# Interface edits in a minibinder against thioredoxin

The starting design is a 68-residue helical minibinder that sits with its second and third helices against thioredoxin, at the conserved WCGPC active-site motif.

Target sequence: MESFKDVISSGQLVLVDFYATWCGPCKTMHPVLLELKQRLGEQIRILKIDVDKYQNTAAEYRIQSVPTLMLFRNGQMLWRQSGALPLNALLQQVQAHL

Starting design: SRAFFRYMVRKYARYFRLVRRGSLRAADEFYAILRAEFARPDLTPGQKEIVEGFFHPFFALRQRLRRA

The predicted pose of the binder on its target:
């Protein structure tokens, strides 16, 4: 099984969505991320991390609120933002790093 | 409702006091209590929103305490 570190260390752009099942705003991100993936295809890899299931990872990246979004490439964090984003704002951020 | 909010505060007052004093153990226990409350099938959507309202600050606090 591919670990979190393996996924974010690839040459592919990786968008990480840290979420929790109790988090209402986190649910709004699901359709946004689906549309993002449909538009960008193989240019983006989307990884969703349940902070209650992966508590050590959430602690390592100092996740203090959900949702929290991060972009990685080659193991390097390119961008991070707390809070839900609408599709147009998220697409703009992702496109800036393509 | 505000009545359910006051009920939560009154019922779990001990945890609020201990967590305010920085107890990681109390924060972990209350976080587990919130998860159990949120999973209750008899909660209205408004009551679930109130439980979620406790989750956000306690998640943040718990993360800070676990980092220390």
């Amino acid at each position: 099984m591919e670990s979190f570190k393996d996924v974010i260390s690839s040459g592919q752009l990786v968008l990480v969505d840290f979420y929790a099942t109790w988090c209402g705003p986190c649910k709004t991100m699901h359709p946004v991320l689906l549309e993002l993936k449909q538009r960008l295809g193989e240019q983006i890899r989307i990884l969703k991390i349940d902070v209650d299931k992966y508590q050590n990872t959430a602690a390592e990246y100092r996740i203090q609120s959900v949702p929290t979004l991060m972009l990685f490439r080659n193991g390097q964090m390119l961008w991070r933002q707390s809070g839900a984003l609408p599709l147009n704002a998220l697409l703009q951020q992702v496109q800036a790093h393509l | 409702s505000r009545a359910f909010f006051r009920y939560m505060v009154r019922k779990y007052a001990r945890y609020f006091r201990l967590v305010r004093r920085g107890s990681l153990r109390a924060a972990d226990e209350f976080y587990a209590i919130l998860r159990a409350e949120f999973a209750r099938p008899d909660l209205t959507p408004g009551q679930k929103e109130i439980v979620e309202g406790f989750f956000h600050p306690f998640f943040a606090l718990r993360q800070r305490l676990r980092r220390a």

The interface centres on target W22, a loop tryptophan surrounded by binder Y31, F38, E52, F55, H56 and F59. Binder Y31 hydrogen-bonds to target W22 and D52, and binder E52 to the backbone of target G24. Binder F59 also reaches target V51 and the loop from I63 to V66. Further along helix 3, binder R62 hydrogen-bonds to target Q55, and binder Q63 to the backbone of target A58 and I63.

Every effect described here rests on a computed assessment of a predicted complex, so neither structures nor outcomes are measured. Each mutant is built on and compared with the parent, the best design up to that point.

Mutant 1. With F16I/R67A, the binder is predicted to hold the target far more avidly. Binder R67, near the end of helix 3, lies against target R62, placing two positive charges together, whereas alanine only grazes that residue. Binder R64 also gains contact with target Q64. Position 16, in helix 1, has no stable target contact before or after. Relief of charge repulsion is a plausible cause, but neither edit is tested alone. Both are carried forward in the new parent.

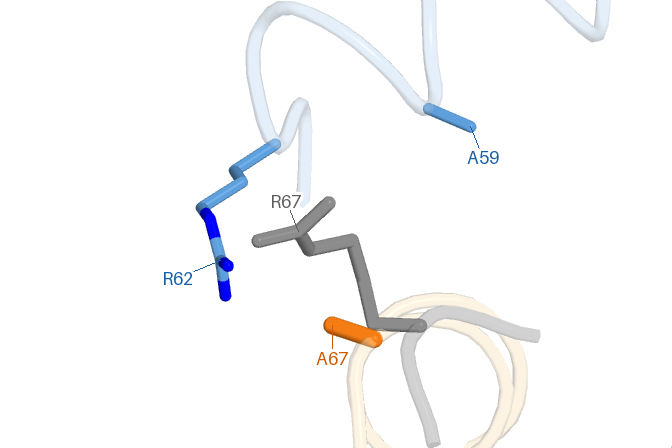
R67A beside target A59 and R62, with the old side chain in gray, the new one in orange and target residues in blue. Here and below, any dashes link polar atoms that lie close in one sampled model; the text goes by what most predictions agree on, which may be fewer bonds.

Mutant 2. For F55W, the model indicates much looser binding. Both the old and new rings on helix 3 rest against target W22, and binder A60 gains contact with target Q64, so the contacts do not explain the loss. The larger indole may fit poorly among the side chains that already surround W22. The parent is kept.

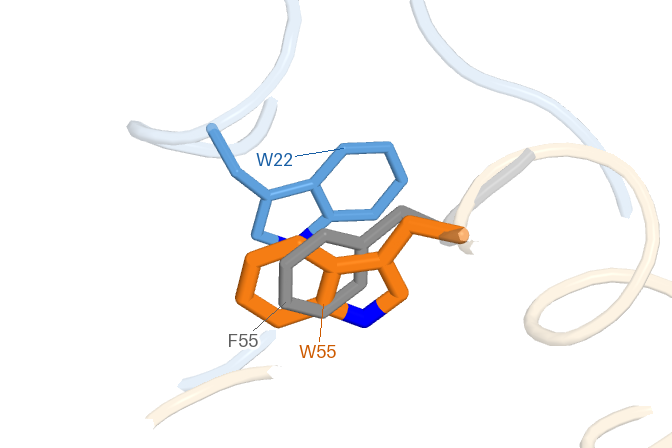
F55W beside target W22.

Mutant 3. Swapping in E52M leaves a much weaker predicted binder. In the parent, E52 lies against target W22 and C23 and hydrogen-bonds to the backbone of G24. The mutant cannot be placed reliably on the target, so its contacts are unknown. A carboxylate is well suited to accepting a bond from a backbone NH, and methionine probably offers no adequate substitute. The edit is dropped.

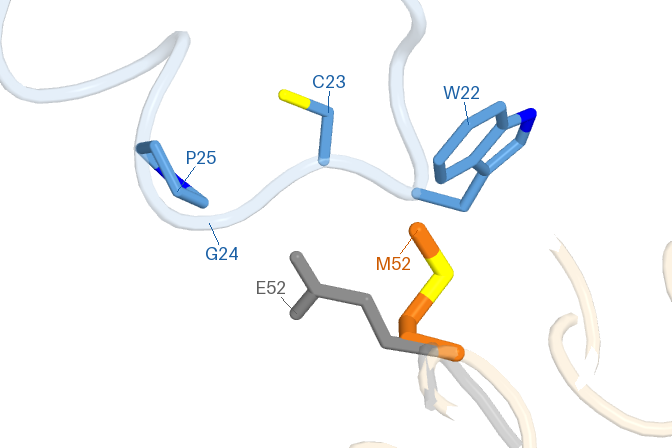
E52M, laid onto the parent's pose, with target W22, C23, G24 and P25.

Mutant 4. Predicted affinity after Q63F stands far below that of the parent. Binder Q63 hydrogen-bonds to the backbone of target I63 and touches I63 and Q64, while phenylalanine lies against target R62 and Q64 without the bond. Binder F59 also loses contact with target V66, and binder R64 with target Q64. These losses suggest that the bulky ring disturbs how helix 3 meets the target loop. Q63 stays.

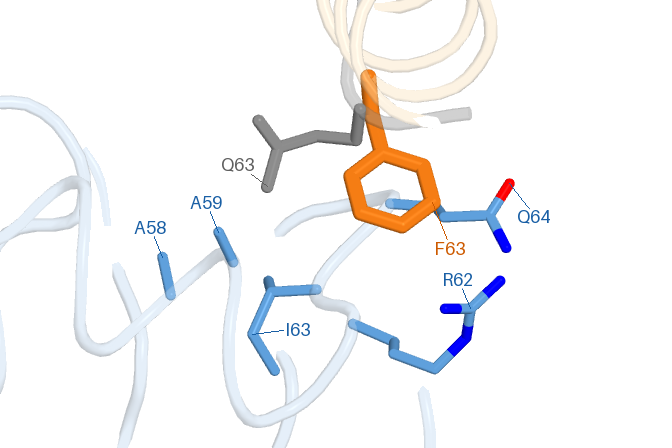
Q63F with target A58, A59, R62, I63 and Q64.

Mutant 5. For Y31E/R66A, the prediction is greatly weakened binding, and neither edit is kept. In the parent, Y31 on helix 2 hydrogen-bonds to target W22 and D52, while R66 only brushes target Q55, N56 and A59. No dependable arrangement emerges for the mutant. Losing the ring and placing a negative charge near target D52 is the likelier cause, although the pairing leaves each edit's share open.

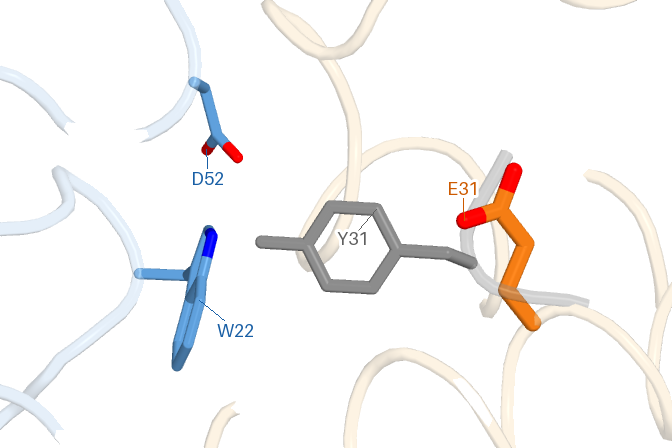
Y31E with target W22 and D52.

Mutant 6. The F38L mutant underperforms the parent by a wide margin in modelled binding. Leucine on helix 2 still touches target W22, as phenylalanine does, but its neighbours change: binder Y31 gains packing against W22 and binder E52 loses it. The broad aromatic ring may support the pocket around the tryptophan in a way that leucine cannot. F38 is retained.

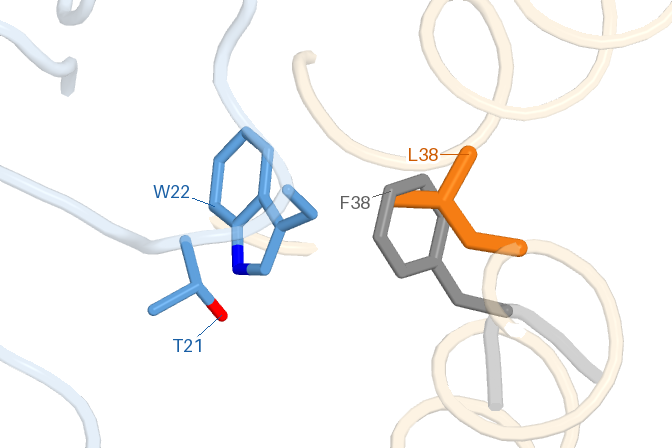
F38L beside target T21 and W22.

Mutant 7. With F38H/R62G, the binder is expected to engage the target far less avidly. Histidine keeps contact with target W22, but glycine removes the hydrogen bond from binder R62 to target Q55. Binder E52 also loses its hold on target C23 and G24, and binder R64 leaves target Q64. Gains elsewhere, including a salt bridge from binder R35 to target D52, do not compensate. A more polar ring at 38 and a helix-destabilizing glycine could both contribute. The parent stands.

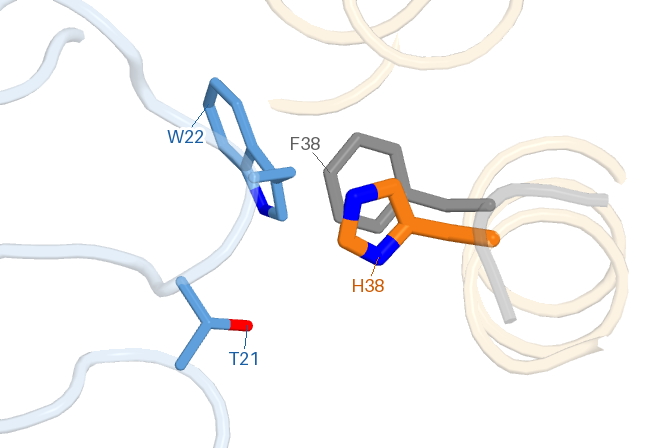
F38H beside target T21 and W22.

Mutant 8. In the case of Y31R, computed binding is much looser. The parent's tyrosine bonds to both target W22 and D52, whereas the mutant's placement is too uncertain to assign contacts. Arginine could in principle pair with D52, so the result suggests that complementary charge is not enough and that this site needs the shape of a ring. The edit is discarded.

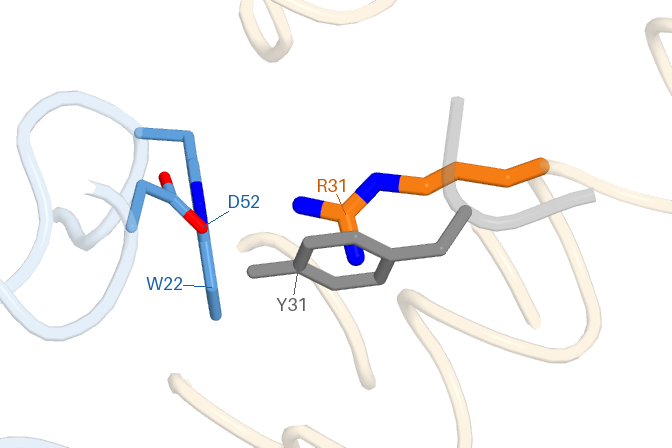
Y31R with target W22 and D52.

Mutant 9. Swapping in A60H leaves predicted binding about the same as the parent's. Alanine makes only marginal contact with target Q64, while histidine lies against it and hydrogen-bonds to its backbone. Binder R64, however, loses its own contact with that residue. One interaction may simply replace another, and the parent keeps A60.

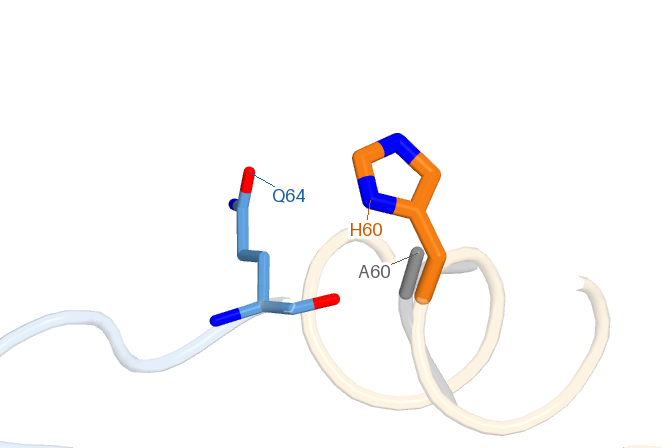
A60H beside target Q64.

Mutant 10. Modelled affinity after Y31R/F55S falls far below that of the parent. The edits remove two aromatic partners of target W22, one of which also bonds to target D52, and the resulting complex cannot be modelled with confidence. Y31R alone already produces a large loss in mutant 8, so this result says little about serine at 55. Neither edit is carried forward.

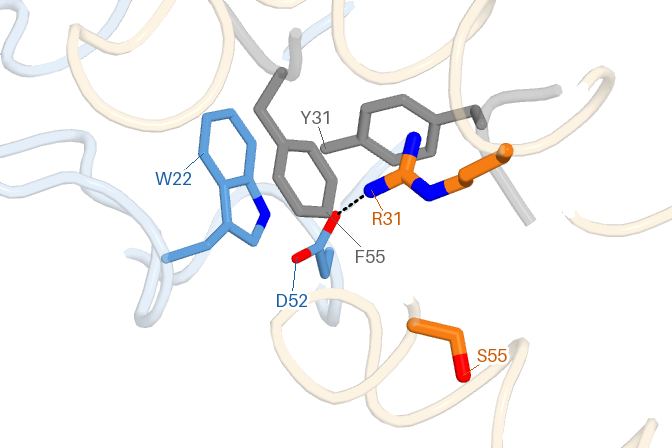
Y31R/F55S with target W22 and D52.

Mutant 11. For H56F, the prediction is essentially unchanged binding. Binder H56 touches only target W22, and phenylalanine keeps that contact while extending to target C23 and P25. Either ring appears to suit this largely nonpolar patch, but the wider contact brings no clear benefit. H56 remains in the parent.

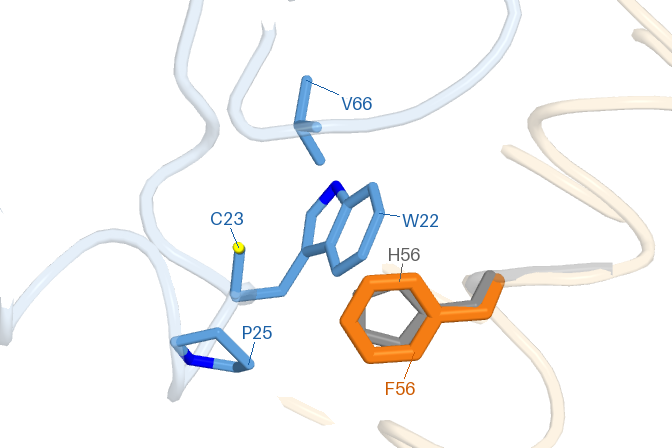
H56F with target W22, C23, P25 and V66.

Mutant 12. The E52Y/H56I mutant falls far short of the parent in computed binding. Tyrosine lies against target W22 and P25 but lacks glutamate's contact with C23 and its bond to the G24 backbone. Isoleucine at 56 gives up W22 and finds no stable partner. New contacts elsewhere, including a hydrogen bond from binder R66 to target N56, do not make up the difference. Either edit could loosen the grip on the active site, and both are dropped.

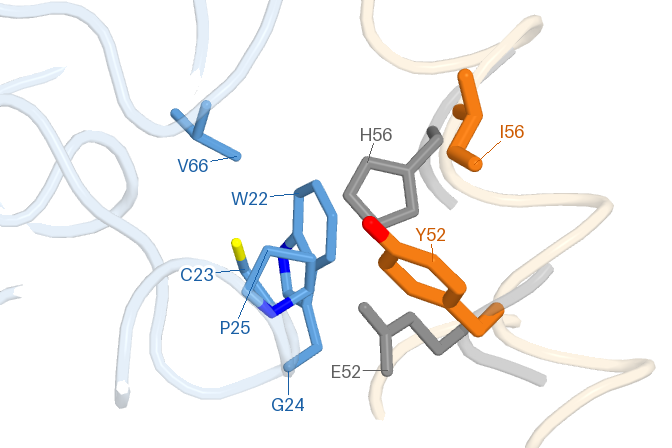
E52Y/H56I with target W22, C23, G24, P25 and V66.

Mutant 13. With F55L, the binder is predicted to hold the target more avidly. Leucine keeps phenylalanine's contact with target W22, and two helix 2 residues gain packing: Y31 against target W22 and R35 against target D52. Set beside the loss with tryptophan in mutant 2, this suggests that a smaller hydrophobic side chain at 55 lets its neighbours settle closer to the target. F55L joins F16I/R67A in the new parent.

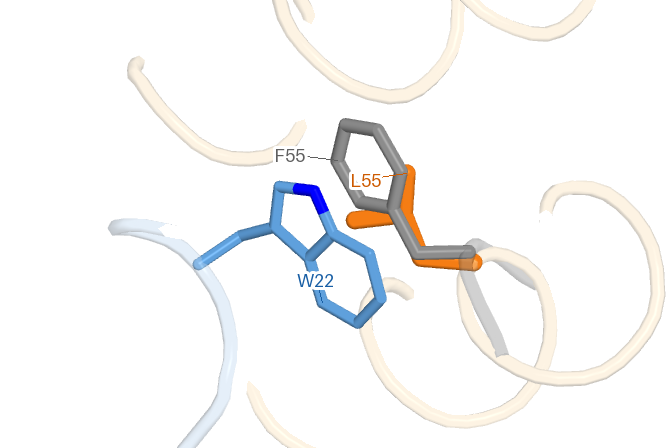
F55L beside target W22.

Mutant 14. For E52K, the model points to much looser binding. Lysine only skims target W22 and G24, losing glutamate's packing against W22 and C23 along with the backbone hydrogen bond. Target G24 lies at the start of a helix, where exposed NH groups generally favor a negatively charged acceptor. Lysine is a positively charged donor, which probably explains the poor match. E52 is kept.

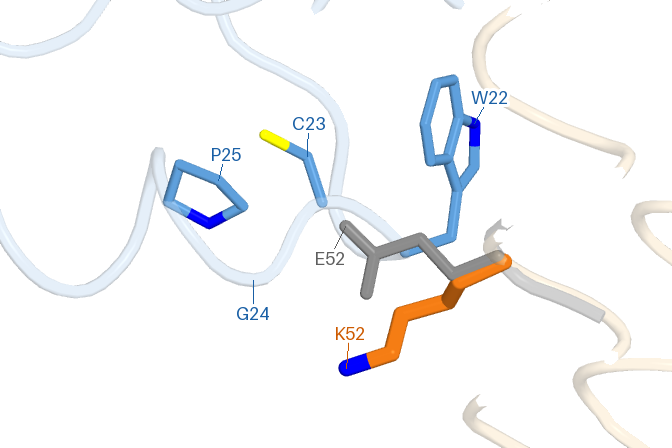
E52K with target W22, C23, G24 and P25.

Mutant 15. Swapping in E52H/F59M yields a far weaker binder in the prediction. Histidine retains target W22 but loses C23 and the G24 bond. Methionine still reaches target W22, Q64, S65 and V66, but not the hydrophobic V51 and I63. Binder H56 gains a bond to the backbone of target V66, while binder Q63 loses its bond to target I63. Both edits remove plausible anchors, and their effects cannot be separated. The parent is unchanged.

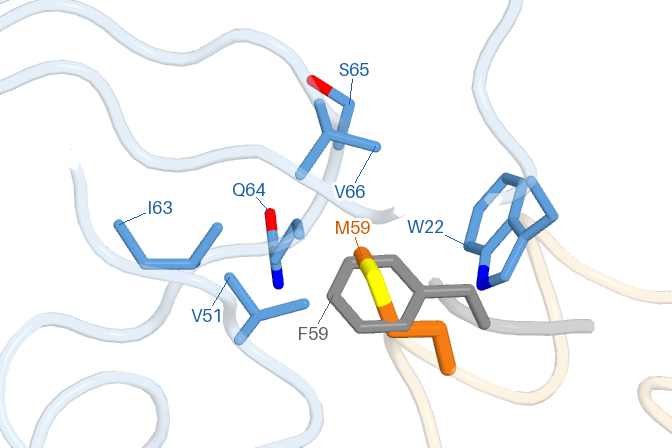
F59M with target W22, V51, I63, Q64, S65 and V66.

Mutant 16. Expected affinity after R66N stands about level with that of the parent. Binder R66, near the end of helix 3, has only a glancing contact with target Q55, and asparagine has no consistent partner. The position appears peripheral, with little depending on its charge or length. The edit is not adopted.

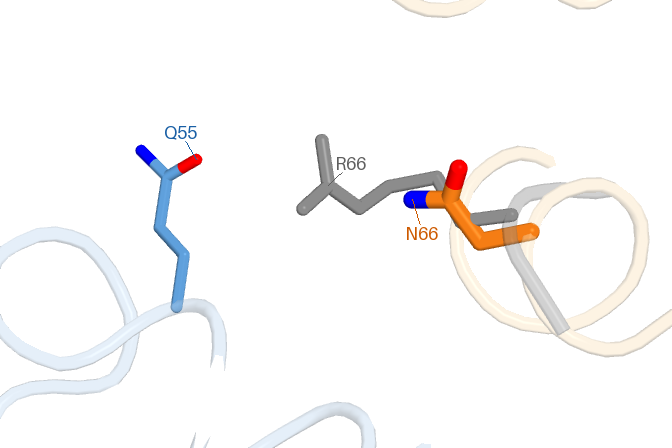
R66N near target Q55.

Mutant 17. For Q63E, computed binding is much the same as the parent's. Glutamate stays against target Q64 but loses both the packing and the backbone bond with target I63, while binder A67 gains contact with target R62. The bond therefore seems dispensable when the side chain keeps its size, which points to bulk as the difficulty in mutant 4. The parent retains Q63.

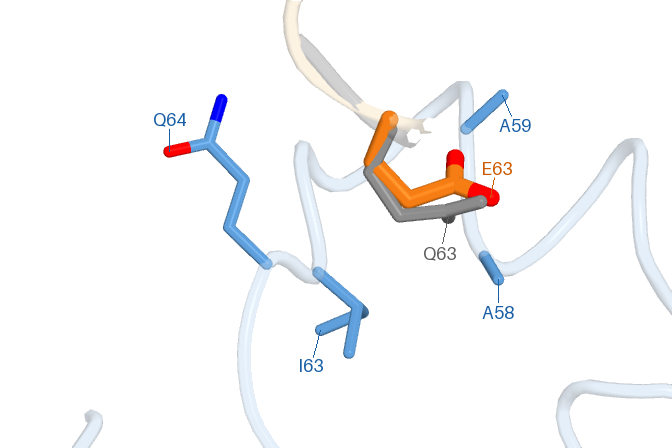
Q63E with target A58, A59, I63 and Q64.

Mutant 18. The H56W/Q63W mutant trails the parent by a large margin in predicted binding. Binder W56 adds target C23, P25 and V66 to the existing W22 contact. Binder W63 adds target A59 and R62 while keeping I63, Q64 and the backbone bond. These broader contacts do not account for the loss. Excess bulk at 63 would agree with mutant 4, but a cost from tryptophan at 56 cannot be excluded. Both edits are discarded.

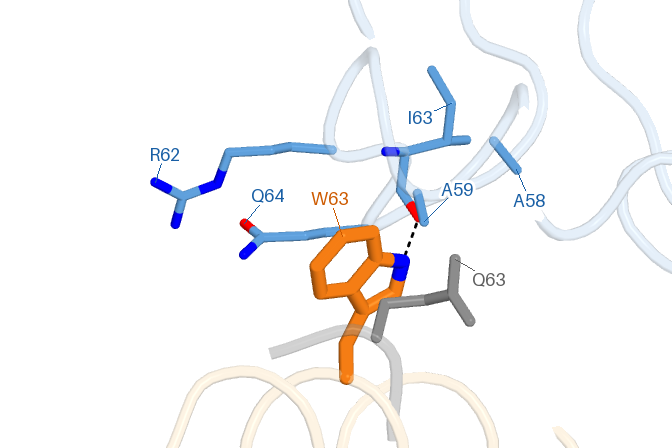
Q63W with target A58, A59, R62, I63 and Q64.

Mutant 19. With Y31H, the binder is expected to hold the target much as before. Histidine keeps the packing against target W22 and the hydrogen bond to D52, though it loses the bond to W22 and the packing against D52. Binder F59 also loses contact with target V66. Given the results for glutamate and arginine, a ring that can donate a hydrogen bond seems to be what matters at 31. The parent keeps Y31.

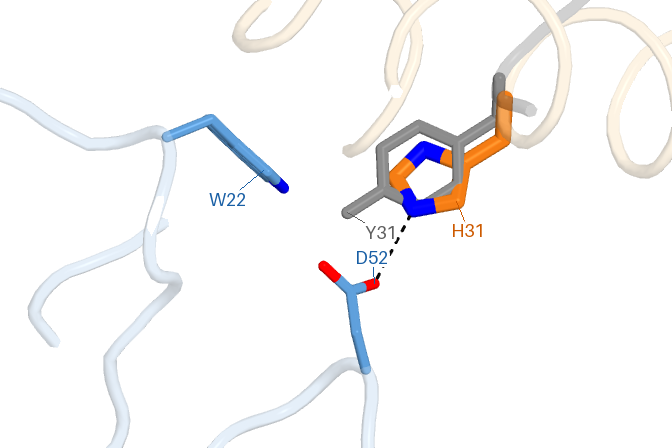
Y31H with target W22 and D52.

The best design overall is mutant 13, which carries F16I/F55L/R67A and is predicted to bind far better than the starting design, with a confidently modelled interface.

Final design: SRAFFRYMVRKYARYIRLVRRGSLRAADEFYAILRAEFARPDLTPGQKEIVEGFLHPFFALRQRLRAA

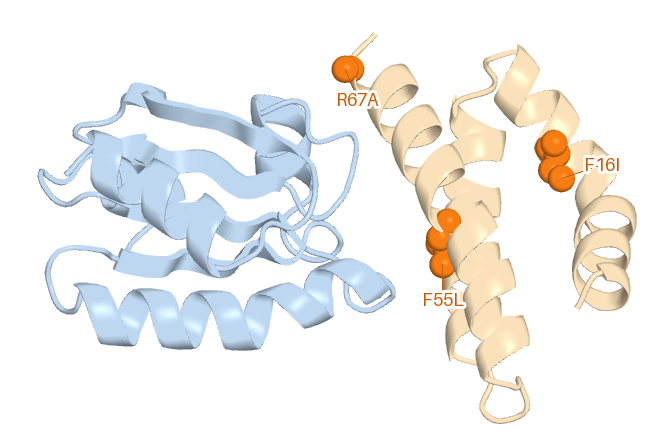
The whole final complex, with the target in pale blue, the binder in pale orange and the side chains that differ from the start as orange spheres.

Against this target, the predictions favor a closely fitted pocket around target W22, flanked by polar anchors. Binder position 31 does best with a hydrogen-bonding ring, tyrosine or histidine, that reaches both target W22 and D52. Position 52 favors glutamate, which bonds to the backbone of target G24, and every mutant that replaces it fares far worse. Within the pocket, phenylalanine is preferred to leucine at 38, leucine to either aromatic residue tried at 55, and histidine and phenylalanine serve about equally at 56. Binder F59 spans target W22, V51 and the I63 to V66 loop, and binder R62 bonds to target Q55. Both are reasonable to keep, although neither is edited alone.

The predictions disfavor glutamate or arginine at binder position 31, tryptophan at 55 and a large aromatic residue at 63, where glutamine or glutamate fits. They are also consistent with keeping binder position 67 small and uncharged opposite target R62, though that evidence is shared with F16I. Added contacts at binder positions 56 and 60 bring no predicted gain, so side-chain fit and chemistry appear to be better guides than the extent of contact.